# Fitting a nanobody to the strands and loops of a cupin domain

A glutamate sits in a loop of the target, just past two phenylalanines and a leucine, placing a negative charge at the edge of a hydrophobic stretch. The target is a cupin type-2 domain-containing protein from the TACK group, and the binder is a nanobody. All structures and binding outcomes here are computed, and none has been checked by experiment.

Target sequence: MQVSKGPDPATVASNVYTLLMENDRVRVFDVHFKPGATAKMHWHPDHLGYVLKGGKLELTMKDGTINKLEVSTGKTFFLESQTHEAVNTGKTDVHLIVTELKR

Starting nanobody: QVQLVESGGSLVQPGGSLRLSCAASGRTSDLNNMGWFRQAPGKEREFVAAITLDINFKNYADSAKGRFTLSRDNTKNTVYLQMNSLKPDDTAVYYCAATRGLGDSFRRSAYDYWGQGTQVTVSS

A model of the two together, with the target as the first chain:
Amino acid sequence: MQVSKGPDPATVASNVYTLLMENDRVRVFDVHFKPGATAKMHWHPDHLGYVLKGGKLELTMKDGTINKLEVSTGKTFFLESQTHEAVNTGKTDVHLIVTELKR
Amino acid sequence: QVQLVESGGSLVQPGGSLRLSCAASGRTSDLNNMGWFRQAPGKEREFVAAITLDINFKNYADSAKGRFTLSRDNTKNTVYLQMNSLKPDDTAVYYCAATRGLGDSFRRSAYDYWGQGTQVTVSS
């Protein structure tokens, strides 16, 4: 059972995160970054991503370190629980489905 | 089946730099993570750094942050570990690891494939 350890993306990053469905196992978001869009610092439990439209994202982690991502259309990934800010640093939209795992 | 081949381990002076390479061959298109672990004599194999290949997300152990940089060659199945400001405490055998699994990237039990290791020695 994962307890929230930071800001909820549904609240602080609603410009990017749109809730699609939720049950006692998962929470699923449509995640859409227009060029330059920022998802403010938010927390995820362990989560999966599926890339609908790829591009460049820059993550600033809670400890200040920078991850420059290149996400490719059609790819799936898994990331451990983390807190980060995300910015679309590219010139095209970036679109993903993100699934948070509750337990 | 995946084979991992490390190279670049050497003897260096404190404060020096080394670049380790790990080339992956075989069925590599569905690998999820590649990374580096190290093992000093008498110690457990410990996480150093890993990359989530499909998105280029890099994770570092606290001991590596600021000194080591993980990178990859997008046209080859090769990851690199640039090690700067080396200290005697960095002396270890460095192992490349890879997995198709989804899970904790910092746990050695999450990795299915391992290289033979390359020795890094930082003279005191």

Residues are numbered sequentially along each chain, without an antibody numbering scheme. The nanobody's CDR2 loop lies along the target's strands, while its CDR3 loop meets target F78 and that glutamate, E80. Mutations are always in the binder, and each variant is built on and compared with the best design so far.

## The rim around target K75 and E80

D54N/S105P is less likely to bind than the starting design, by the model. In CDR2, N54 still rests against target K75 and adds a hydrogen bond to the backbone of T76. In CDR3, S105 had hydrogen-bonded to target E80 through both backbone and side chain. Proline has neither an amide hydrogen nor a hydroxyl and merely leans on E80, which may outweigh the new bond.

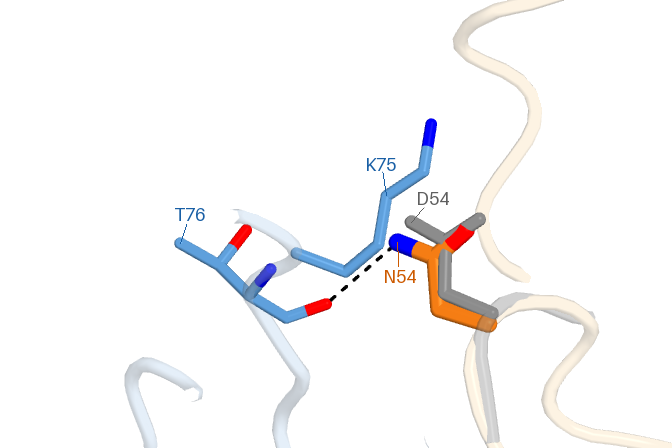
D54N beside target K75 and T76, with the old side chain in gray, the new one in orange and target residues in blue. Dashes in these pictures mark polar contacts in a single prediction; the discussion ignores those that don't recur across predictions.

G103D/S105G also lowers the modeled chance of binding. Binder position 103 only grazes target F78 and E80, as glycine or aspartate. G105 loses both bonds to E80, while binder D104 settles against that glutamate. Lost bonds and added negative charge are both plausible costs.

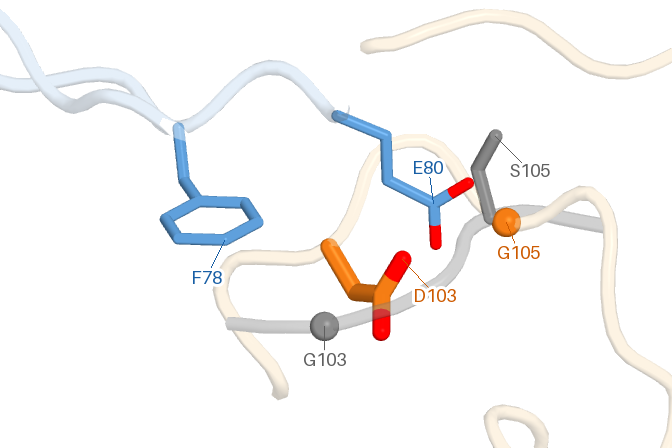
S105G and G103D with target F78 and E80.

With G103W/S105R, the model again finds binding less likely. W103 packs against target F78, R105 trades serine's hydrogen bonds for a salt bridge to E80, and binder D104 no longer sits near E80's like charge. These contacts look favorable and do not explain the result.

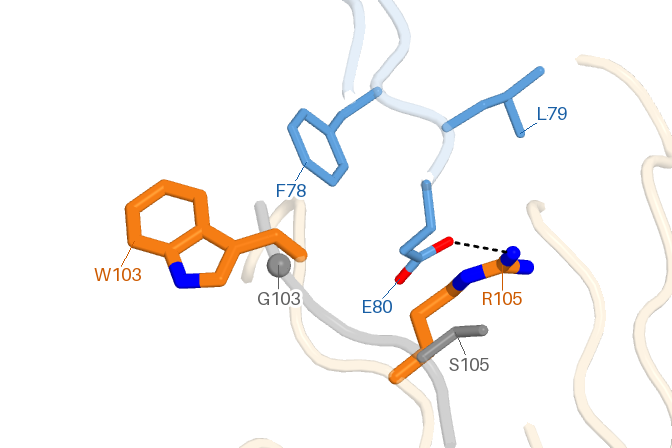
S105R and G103W with target F78, L79 and E80.

D54N/F106K is about as likely to bind as the start, by the model. N54 again bonds to the backbone of target T76. Binder F106 had lain against E80, whereas lysine hardly reaches it despite its opposite charge. A gain and a loss may cancel, or both may matter little. The starting design stays.

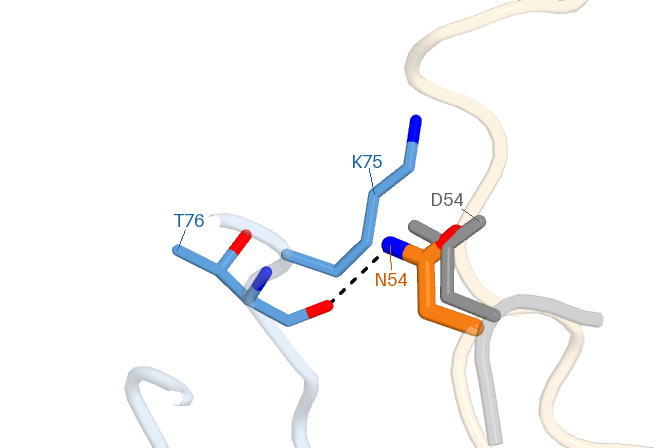
D54N with target K75 and T76.

S105P/A110S makes predicted binding far less likely. The model cannot place this variant reliably, so its contacts are unknown. Proline cannot donate serine's bonds to target E80, and A110 in CDR3 had no lasting target contact. That does not explain why this pair fares worse than D54N/S105P.

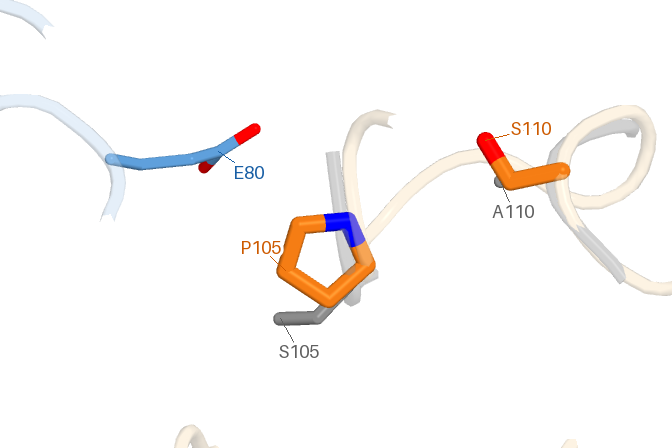
S105P and A110S with target E80.

## The hydrophobic patch and the neighboring acidic loop

F57V/L102W is far less likely to bind, by the model, and has no dependable docked position. Binder F57, in CDR2, had nestled among target L59, M61, N67, L69, L79 and Q82, a largely hydrophobic patch that valine is probably too small to fill. Tryptophan might also crowd the spot where L102, in CDR3, met target F78.

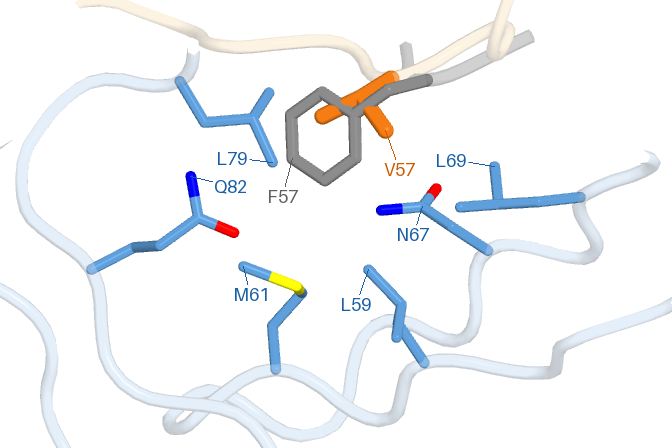
F57V with target L59, M61, N67, L69, L79 and Q82.

S105E alone reduces the predicted likelihood of binding. The backbone bond to target E80 survives, and binder D104 gains one too, but the serine hydroxyl's bond is gone. Placing another carboxylate beside E80 probably adds repulsion.

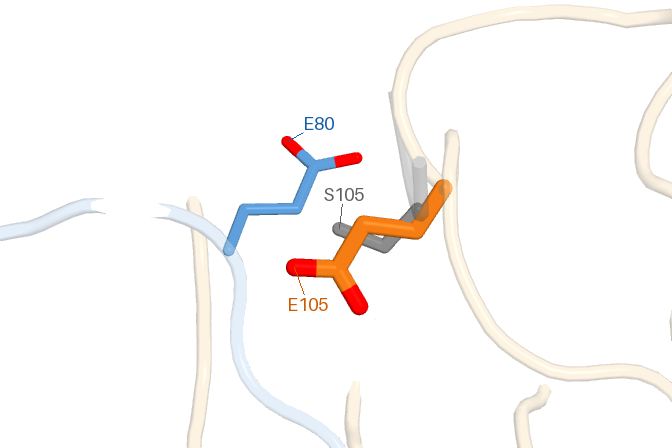
S105E with target E80.

For F57T/D104N, the modeled prospect of binding falls sharply, and the complex is too uncertain to read. Asparagine removes a binder charge that lay near target D46 and E80, which ought to help. Threonine, however, is small and partly polar, seemingly a poor substitute for the ring on the hydrophobic patch.

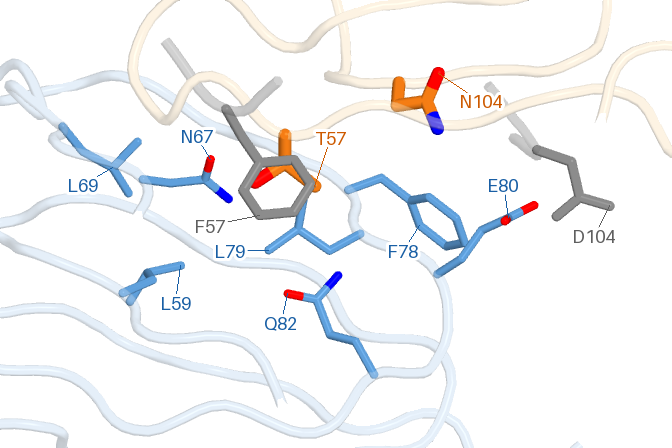
F57T and D104N with target L59, N67, L69, F78, L79, E80 and Q82.

F57L/S105K likewise comes out far less likely to bind, with no reliable arrangement in the model. Leucine keeps the hydrophobic character of binder position 57 but lacks its broad, flat ring. Lysine removes the hydroxyl that bonded to target E80, so the loss cannot be assigned to either mutation.

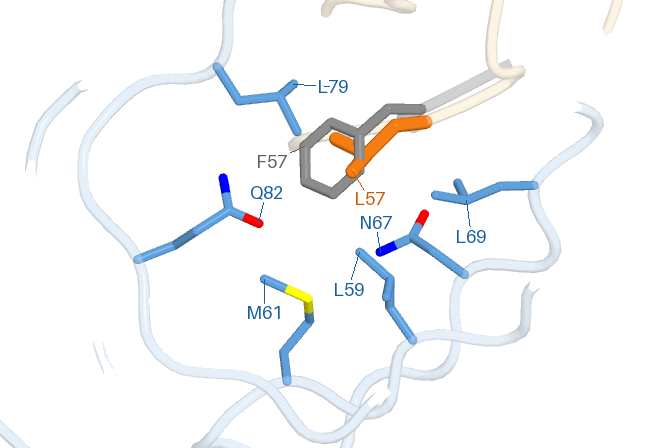
F57L with target L59, M61, N67, L69, L79 and Q82.

I55F/F57S leaves binding much less likely, by the model, and its placement unresolved. Binder I55, in CDR2, had paired its backbone with target E70 and tucked its side chain against V71, F77 and L79. Phenylalanine may fit poorly there, while serine would leave the patch beneath position 57 largely uncovered.

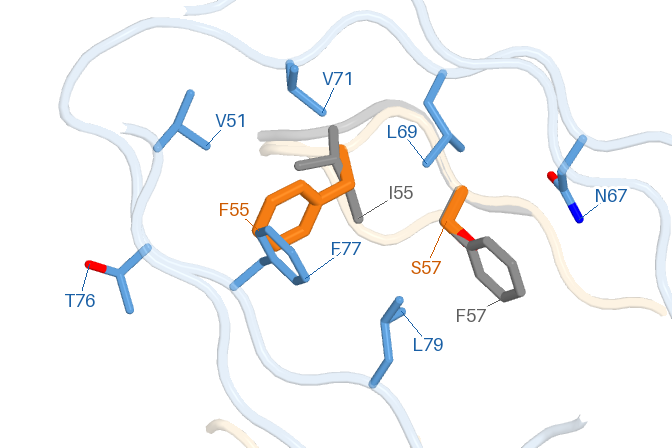
I55F and F57S, overlaid on the earlier design's pose, with target V51, N67, L69, V71, T76, F77 and L79.

## The surface from target F77 to E80

T52V/D104S is more likely to bind, by the model, and becomes the best design so far. Binder position 52, in CDR2, only brushes target F77, F78 and L79 before and after. S104 removes the negative charge near target D46 and E80 and hydrogen-bonds to E80, while binder L102 gains contact with F77. Replacing repulsion with a bond is an appealing explanation, though valine may contribute too.

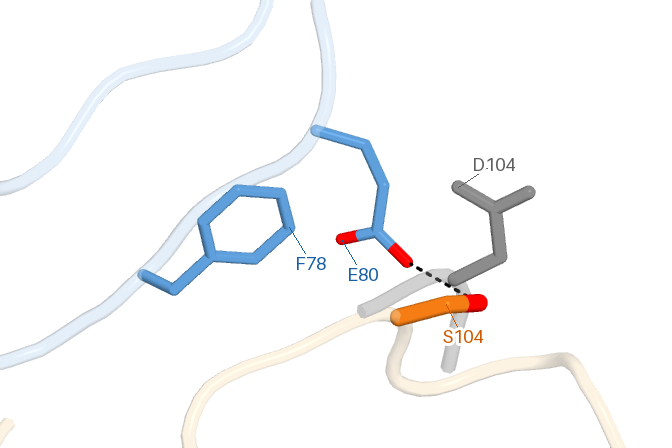
D104S with target F78 and E80.

Adding G103N to that design makes predicted binding less likely. Glycine had lightly touched target F78, and asparagine makes no consistent contact. Binder S104 loses its bond to E80 and shifts onto F78, while L102 lets go of F77 and D54 of K75. Framework K65 gains packing against target D63. Glycine may permit a loop shape that larger residues disturb, consistent with the aspartate and tryptophan variants.

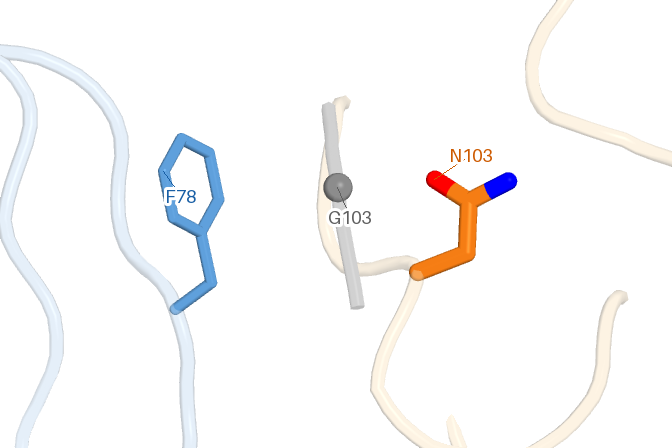
G103N with target F78.

## The target strand from N67 to V71 and its surroundings

I55Y/N56Q is much less likely to bind, according to the model, which finds no convincing way to dock it. Tyrosine brings a bulky ring to the space that binder I55 occupied beside target V71, F77 and L79. Glutamine lengthens the CDR2 side chain that bonded to the backbone of target K68. Either could upset the fit along this strand.

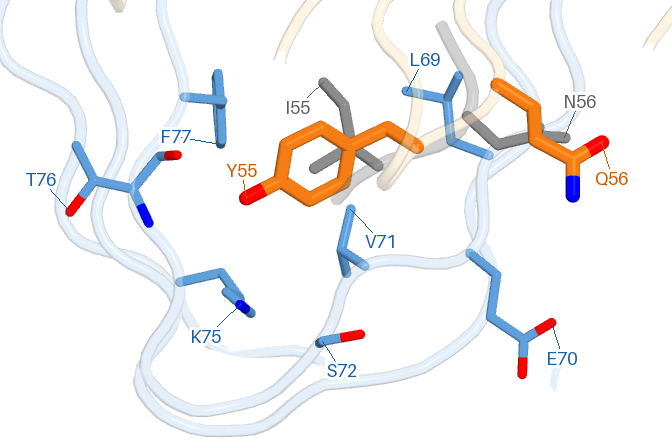
I55Y and N56Q with target L69, E70, V71, S72, K75, T76 and F77.

K58H raises the modeled likelihood of binding and is carried forward. This CDR2 position keeps its backbone hydrogen bond to target N67, and binder F106, over in CDR3, gains a backbone bond to E80. Histidine is shorter and mostly uncharged, and may help the loops settle, but the local contacts show no clear cause.

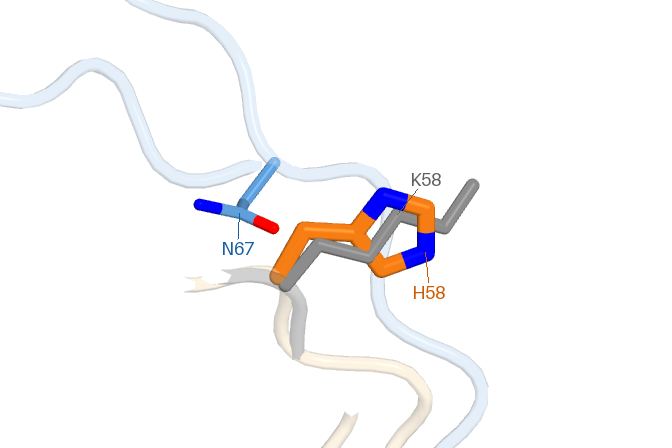
K58H with target N67.

D54N/A110S is more likely to bind than that design, by the model, and takes its place. N54 retains the backbone-mediated bonds to target S72 and the contact with K75 that aspartate has at this stage. Its amide can also donate a hydrogen bond, and adds one to the backbone of T76. S110 has no stable target contact, and binder S105's side chain and F106's backbone lose their bonds to E80. The T76 bond may help, but it also appeared in variants that did not improve, and neither mutation is tested alone.

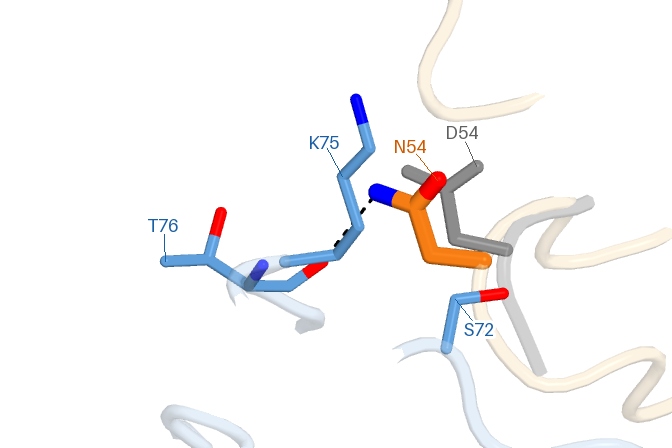
D54N with target S72, K75 and T76.

With I55H/S105Y, predicted binding becomes far less likely and no trustworthy complex emerges. Histidine puts a polar ring where binder I55 met hydrophobic target side chains. Tyrosine adds bulk at binder position 105, whose backbone bonded to target E80. Both are plausible misfits.

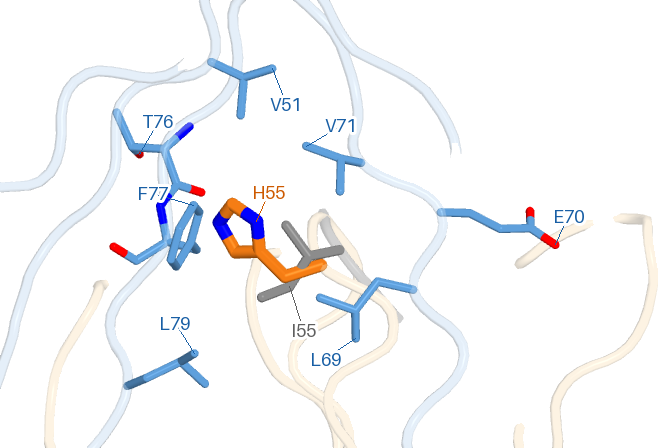
I55H, overlaid on the earlier design's pose, with target V51, L69, E70, V71, T76, F77 and L79.

The model rates S29K/I55D far less likely to bind and cannot settle its position. Binder S29, in CDR1, had only skimmed target K75, so lysine could bring like charges together. Aspartate at binder position 55 would press a charge against target V71, F77 and L79, probably the greater cost.

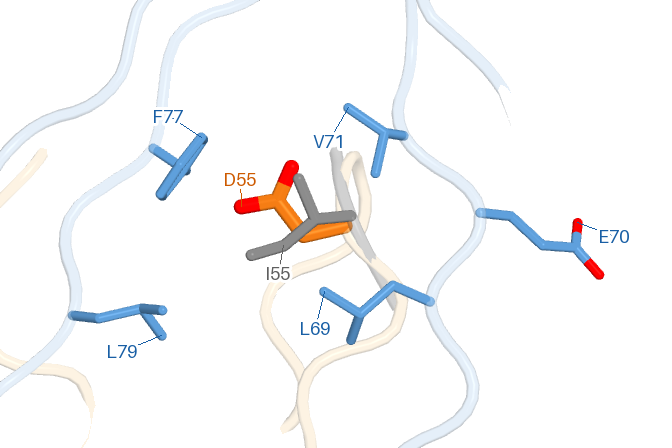
I55D, overlaid on the earlier design's pose, with target L69, E70, V71, F77 and L79.

## The whole interface

The best design overall carries T52V/D54N/K58H/D104S/A110S. By the model, it is far more likely to bind than the starting nanobody, and its interface is predicted with confidence.

Final nanobody: QVQLVESGGSLVQPGGSLRLSCAASGRTSDLNNMGWFRQAPGKEREFVAAIVLNINFHNYADSAKGRFTLSRDNTKNTVYLQMNSLKPDDTAVYYCAATRGLGSSFRRSSYDYWGQGTQVTVSS

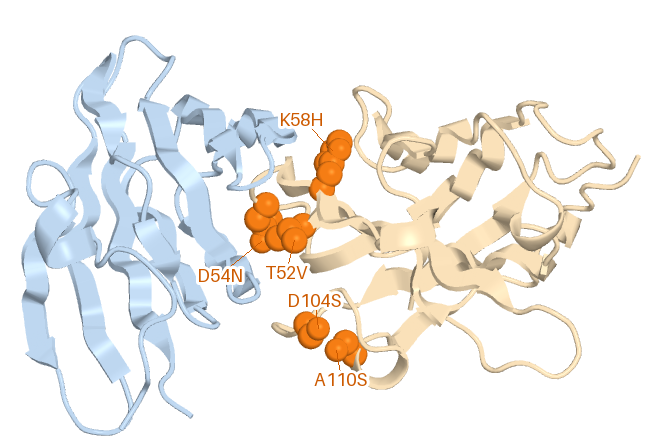
The final complex, with the target in pale blue, the binder in pale orange and the side chains that differ from the start as orange spheres.

The predictions favor a hydrophobic center in CDR2: a branched aliphatic I55 against target V71, F77 and L79, and an aromatic F57 on the patch around L59, M61 and L69. Every variant that replaces either fares far worse, although each also carries another mutation. Around them, binder N54, I55, N56 and H58 hydrogen-bond to target S72 and T76, E70, K68 and N67 respectively, largely through backbone atoms.

In CDR3, the predictions favor L102 against target L48, T76, F77 and F78, followed by glycine at 103. Small, neutral serines at 104 and 105 bond to target E80, with binder F106 resting alongside. The changes to avoid, by the model, are smaller side chains at 57, rings or charge at 55, larger residues at 103, and acidic residues near E80. Proline, bulk or positive charge at 105 brings no predicted gain in the pairs tried, even when a salt bridge forms.